# A nanobody against ARL16 from Myotis myotis

The target was ADP ribosylation factor like GTPase 16 (ARL16) from the bat Myotis myotis. The site was a largely hydrophobic surface formed by a helix near the C-terminus, the loop leading into it and the neighbouring strands. All structures and binding effects described here were computed, not measured.

Target sequence: MGPIWPSYYGNCRSLLFMIDASNPTQLSAACAQLLGLLSAEPLAEAQVLILFNKTDLSCYMTVEEMKSLIRLPDIIACAKQNITVADISARTGTGLTQVLRWLQDTHGAG

Starting nanobody: EVQLVESGGGLVQTGGSLRLSCTASGSISDYLIMGWYRQVPGTQYELVAGISNAGGPHYEDSVKGRFTISRDNAKNTLYLQMNSLKPEDTGMYYCAGVDEKGASASWGQGTQVTVSS

Predicted starting complex, target first:
Amino acid sequence: MGPIWPSYYGNCRSLLFMIDASNPTQLSAACAQLLGLLSAEPLAEAQVLILFNKTDLSCYMTVEEMKSLIRLPDIIACAKQNITVADISARTGTGLTQVLRWLQDTHGAG
Amino acid sequence: EVQLVESGGGLVQTGGSLRLSCTASGSISDYLIMGWYRQVPGTQYELVAGISNAGGPHYEDSVKGRFTISRDNAKNTLYLQMNSLKPEDTGMYYCAGVDEKGASASWGQGTQVTVSS
């Protein structure tokens, strides 16, 4: 059994990847994991949602700086997958509707 | 591994009310975002309502004023109170959510709501 991140078996066409925006020290490792998942052949046609969570918390690096540091626009442009990015805060509700609609659009109908 | 289970569906007359419940195998408070969706077979899922851990609810225009989404952490349950039901509200209703600690989304199996004329 591989990593548990694509743990919705039967839903292997959808991948949700969360990045803690309050903790930039994890950013390099998160980026390496993301690139690995995007390069995996079984996931080549997956719909991907990248979530920057906890965007309301104070941090020495902004979400936009994090995106620039990992070169997120280049990752998206070069990926085979359709990638959506959402910046969310559960505490303030920012990004709520975007996530809800992504779930709506990507859930495989039976 | 978190399972969501819906209940409370049934047959009801136009103008009637139902309350749907969604329980989680873990703690409902671990969900960053939860929502209710509905589907008539052969069609796309329609978002009905959503709620975040601390933010206010979101409702689609077709149900605003008639439906109320709420969380009760003490009962570990997400609710959808549906009032003034119409035949066009008929469908299979699903609970879904994004776990705060996991990088995954969960969907329930659905509960049928049928509104007769």

Numbering runs sequentially along each chain, without an antibody scheme. Edits always refer to the binder, and each mutant was compared with the baseline, the best design up to that point.

## The helix face and the adjoining loop

Against the starting design, G35K+H58K+A103L was predicted to bind far worse. Binder G35 and H58 had skimmed the helix around target L100, while A103 rested on target L16. No reliable pose emerged for the mutant. Lysines may have been too long and too charged for that helix face, but the edits could not be separated.

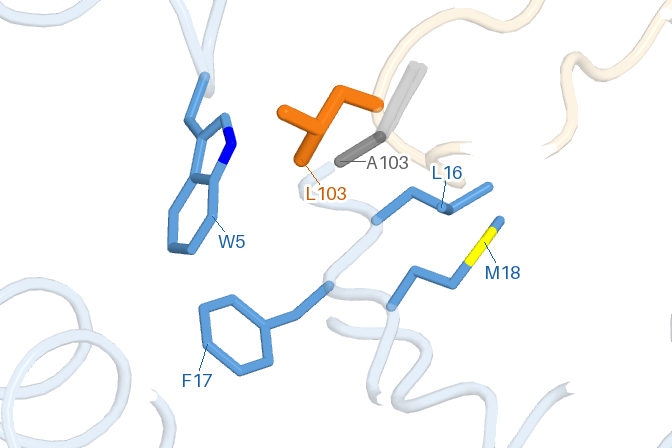
A103L laid onto the earlier pose near target W5, L16, F17 and M18, with the old side chain gray, the new one orange and target residues blue. Only one of the repeated predictions is pictured each time, with dashes for its possible hydrogen bonds; the text follows the consensus of the predictions, so the two can differ.

With G50T+A54L+G55Y, predicted affinity fell steeply. In CDR2, G50 had lain near target L96 and L100, A54 had met target R91, and G55 had made a backbone hydrogen bond with target A90. The complex could no longer be modelled with confidence, perhaps because all these small residues had grown.

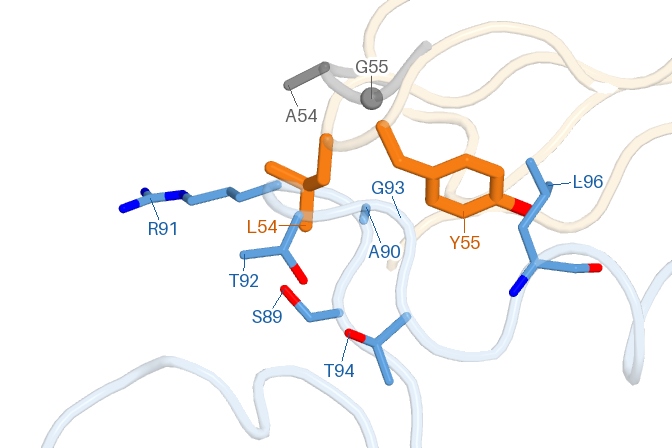
G55Y and A54L laid onto the earlier pose beside target A90, R91, T92 and L96.

Carrying L32F, the binder was expected to hold the target about as firmly as the baseline. The ring kept the leucine's contacts with target I88 and A90 and reached target M18 and L51. Binder L47 gained a hydrogen bond, but Y37 lost its packing against target L100 and G55 its bond to target A90. Gains and losses apparently cancelled.

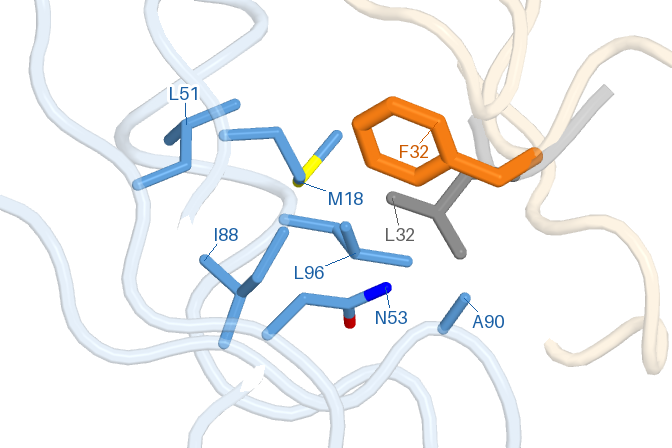
L32F among target M18, L51, I88 and A90.

Modelled binding improved after S52T, which became the baseline. Threonine kept the serine's hydrogen bond to the backbone of target A90 and added packing against A90 and L96. Binder A54 also settled against target A90, though G55 lost its bond there. The extra methyl group probably filled a hydrophobic gap while leaving the hydroxyl in place.

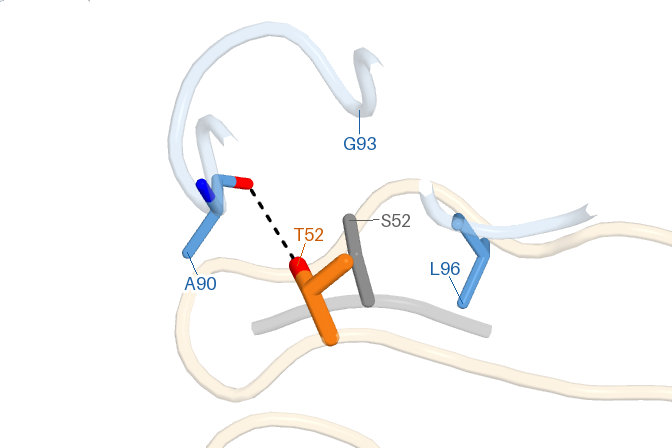
S52T with target A90, G93 and L96.

## The strand and its surroundings

The calculation for E100P+A103R suggested better binding, and both edits were carried forward. Binder E100 had only grazed target M18 and N53, whereas proline sat against M18. Arginine retained the alanine's backbone hydrogen bond with target L16 and extended over target L15, F17 and L37, presumably using its long aliphatic stem. Binder V98 also gained target V99. Either edit, or both, could have supplied the benefit.

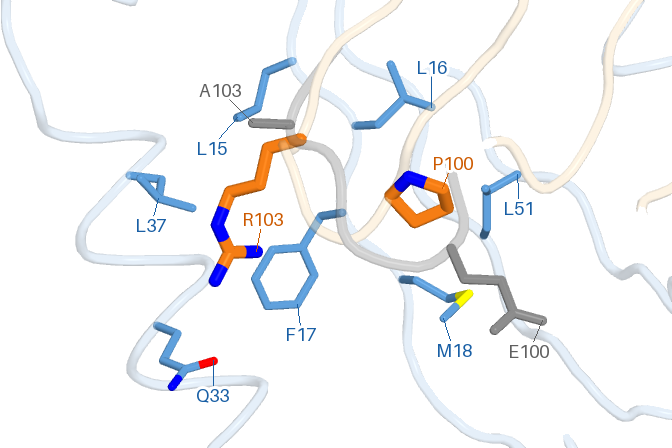
A103R and E100P with target L15, L16, F17, M18 and L37.

In the A54E mutant, the modelled interaction was about as strong as in the baseline, so alanine stayed. Glutamate kept the contact with target A90 and added R91, but formed no salt bridge with it.

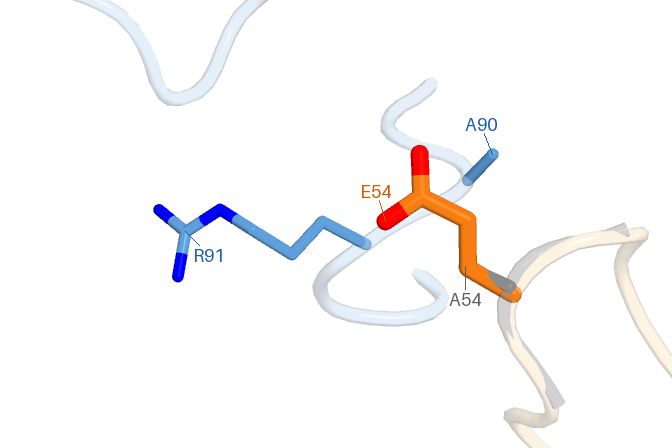
A54E beside target A90 and R91.

Set against the baseline, S104R was predicted to be equivalent and was not kept. Serine had brushed target L16, and arginine merely brushed S14 as well. The flexible side chain seemed to be accommodated without finding a partner.

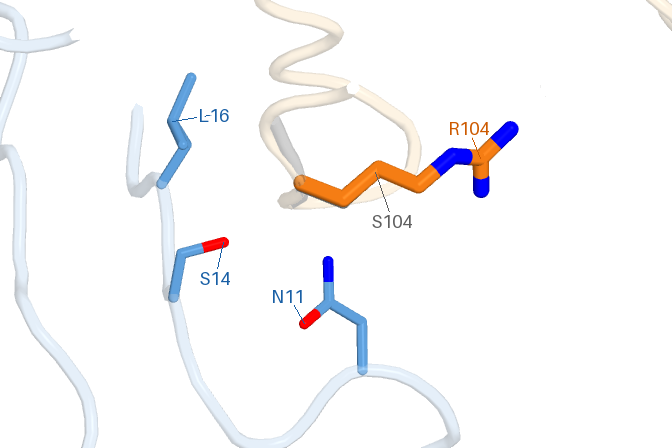
S104R near target N11, S14 and L16.

With G50F+R103T, expected affinity dropped sharply, and no dependable pose remained. A ring had replaced the glycine facing target L96 and L100, while threonine was too short to follow the arginine across target L15, F17 and L37. Crowding, lost packing or both could have been responsible.

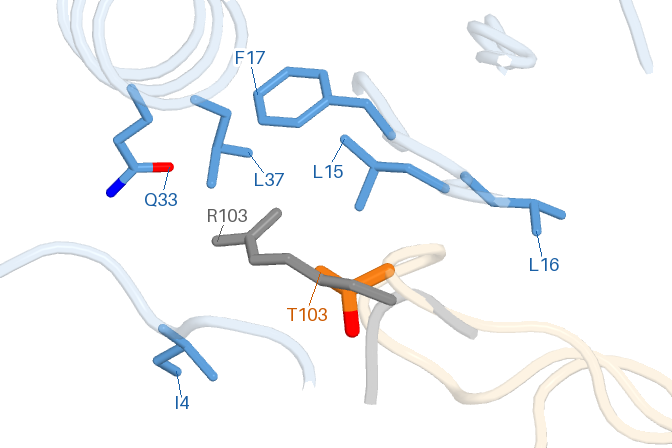
R103T with target L15, L16, F17 and L37.

Carrying G97E+S104A, the binder formed a far weaker predicted interaction. G97 had been just within reach of target L103, but glutamate found no lasting partner. The faint contact from binder position 104 moved from target L16 to S14. Binder Y31 gained target M18 and K54, while L32 lost target I88 and V98 lost target V99. A charge introduced beside hydrophobic surface may have unsettled the loops.

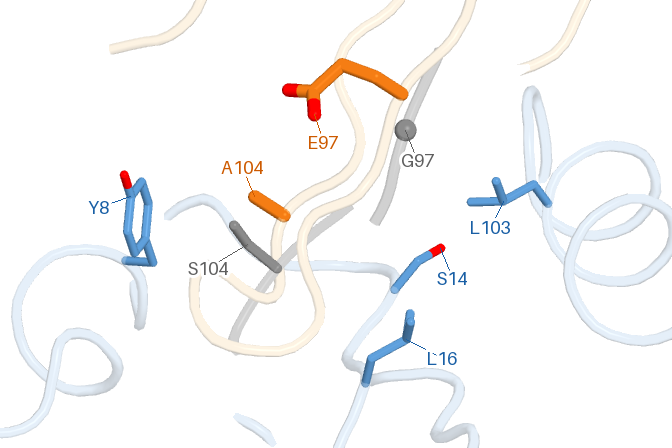
S104A and G97E near target Y8, S14, L16 and L103.

Computed binding deteriorated greatly after N53R+A54D+A105L. Arginine lost the asparagine's marginal contact with target A90, and aspartate added target R91, as glutamate had. Leucine kept the alanine's contact with target W102 and spread onto S14 and L16. However, binder R103 lost target L15 and its backbone bond with L16, and V98 lost target V99. The leucine may have levered CDR3 off the strand, although it was never tested alone.

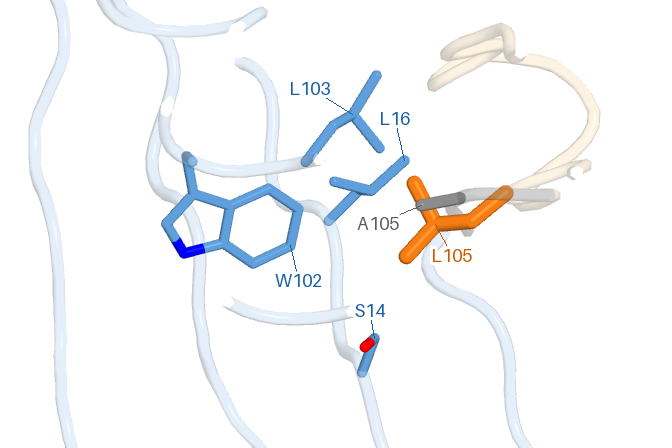
A105L among target S14, L16, W102 and L103.

Modelling G50L+R103N+A105L pointed to much poorer binding. The mutant added bulk opposite target L96 and L100, shortened the side chain that had covered target L15, F17 and L37, and again put leucine beside target W102. Without a trustworthy pose, the damage could not be traced to one edit.

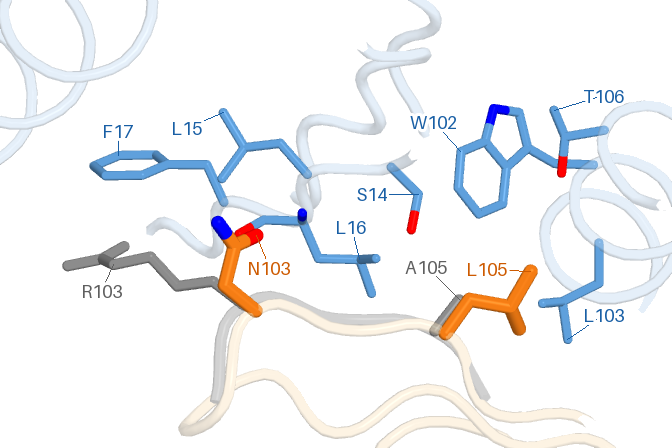
R103N and A105L laid onto the earlier pose near target L15, L16, F17 and W102.

In the S104W mutant, the predicted association was far weaker than in the baseline. Where serine had skimmed target L16, tryptophan lay against target L103 and H107, and the whole binder shifted. Binder H58 gained a hydrogen bond to target T97, but Y45 lost both its packing and its hydrogen bond with target H107, and V98 lost target V99. Unlike the flexible arginine, the rigid ring apparently fitted only at the expense of existing contacts.

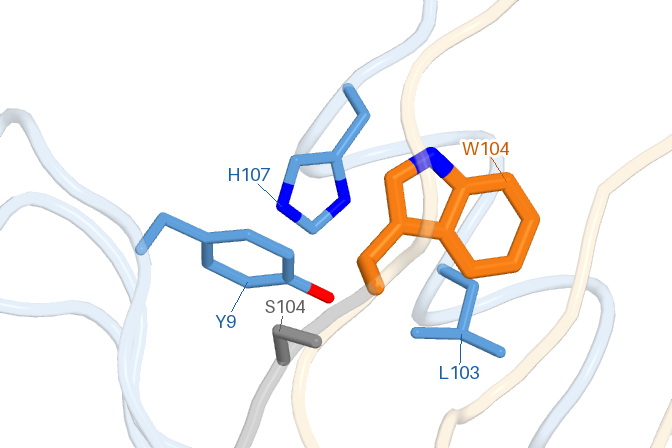
S104W with target Y9, L103 and H107, the old binder laid onto the new pose.

## CDR2 and CDR3 along the helix

Relative to the baseline, G56A+P57T+D99N was predicted to bind better, and all these edits were retained. Their own contacts were light. Alanine extended the glycine's loose contact with target L96 to the loop from A90 to G93, threonine approached target L96 where proline had made no stable contact, and asparagine grazed target L16 just as aspartate had. The clearer change was at binder H58, which now hydrogen-bonded to target T97 and lay against target L100. CDR2 may have seated better, though removing the aspartate's charge could also have helped.

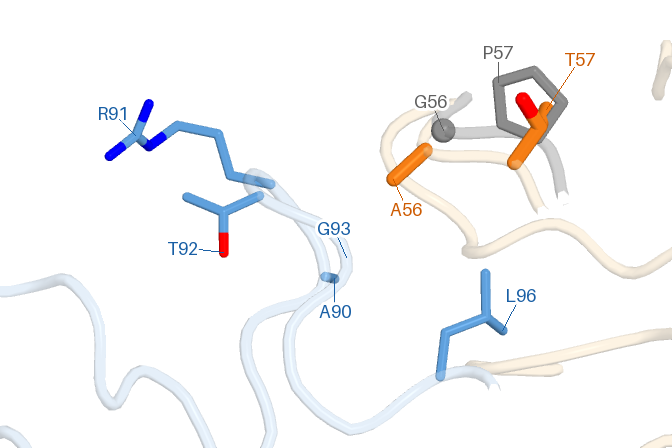
G56A and P57T beside target A90, R91, T92, G93 and L96.

With T52V+V98A, predicted affinity decreased. Valine at binder position 52 still met target A90 but gave up the hydrogen bond and the packing against target L96. Alanine scarcely reached target L16, V99 and L103, which V98 had covered. Binder L32, H58 and A105 lost contacts too, suggesting a general loosening.

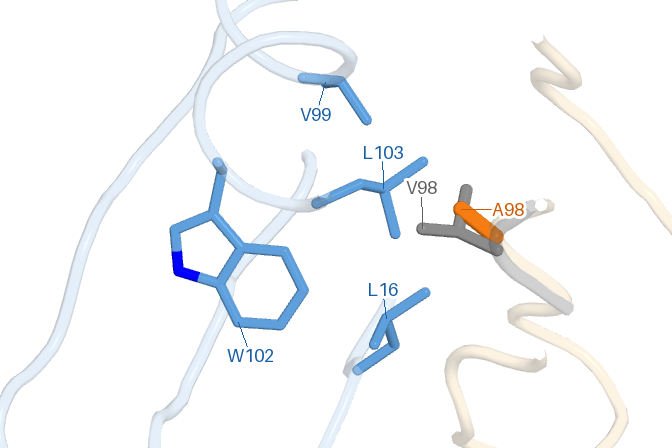
V98A with target L16, V99, W102 and L103.

Carrying T52I+A54V+A105V, the binder roughly matched the baseline in the model, and the edits were set aside. Isoleucine lacked the hydrogen bond but still lay against target A90 and L96, while V54 drifted off A90. V105 kept target W102, added L103 and lost a backbone bond to N11. Binder W107 gained a hydrogen bond to target H107, and R103 lost target L15. The hydroxyl at binder position 52 thus seemed dispensable, at least in this combination.

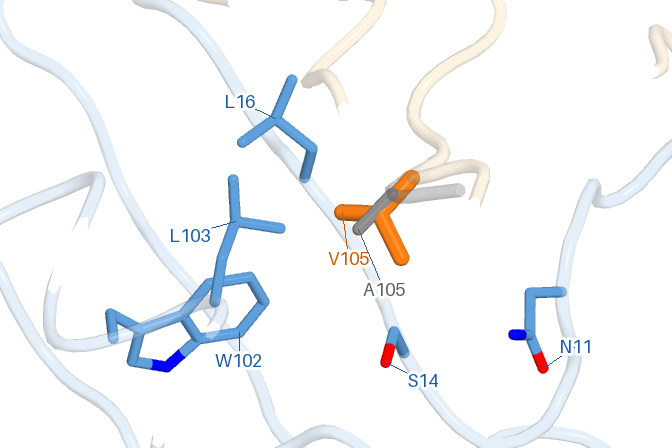
A105V near target N11, L16, W102 and L103.

Predicted binding deteriorated severely after G50Y+N99R. The old residues had only lightly touched the target, G50 at L96 and L100 and N99 at L16, and their larger replacements left no credible pose. Every substitution of G50 had ended this way, which suggested there was little room there, although other edits always accompanied it.

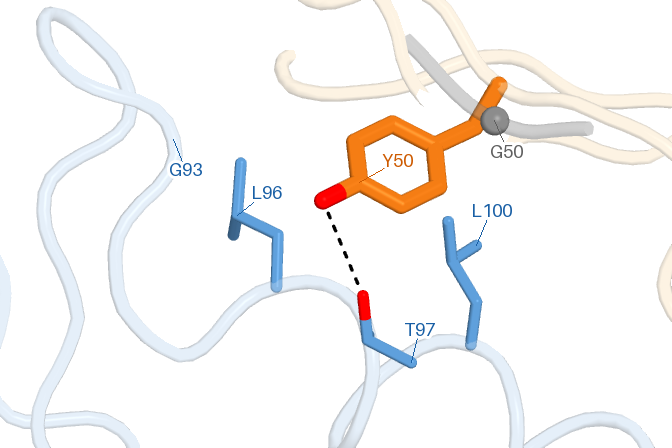
G50Y laid onto the earlier pose against target G93, L96, T97 and L100.

## The interface as a whole

The best design carried S52T+G56A+P57T+D99N+E100P+A103R. It had a confidently modelled interface and was predicted to bind far better than the start.

Final nanobody: EVQLVESGGGLVQTGGSLRLSCTASGSISDYLIMGWYRQVPGTQYELVAGITNAGATHYEDSVKGRFTISRDNAKNTLYLQMNSLKPEDTGMYYCAGVNPKGRSASWGQGTQVTVSS

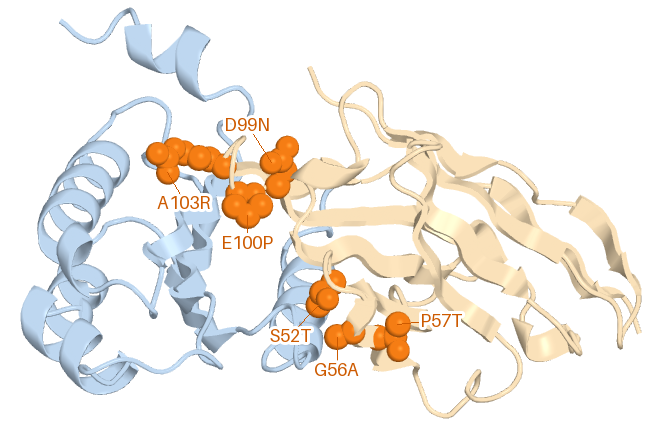
The final complex, with the target pale blue, the binder pale orange and the side chains that differ from the start as orange spheres.

The predictions favored hydrophobic cover for the target helix, supplied by binder I33, Y37, L47, V98 and W107, with L32 covering target I88 alongside. Polar contacts framed this patch: binder Y37 to the backbone of target L100, Y45 to target Q104 and H107, H58 to target T97, and E60 in a salt bridge with target R101.

In CDR2, they favored a branched side chain at 52 that reached target L96, with threonine also bonding to target A90, and they accepted alanine and threonine at 56 and 57. In CDR3, the preferred design had neutral asparagine at 99, proline at 100 against target M18, and a long side chain at 103 over target L15, F17 and L37, its backbone bonded to L16.

The predictions argued against tryptophan at binder position 104. Less certainly, since these edits came in combinations, they argued against enlarging G50, charging G35 or G97, shortening V98 or R103, and placing leucine at 105. New contacts tended to help only when the existing hold on the helix and strand survived.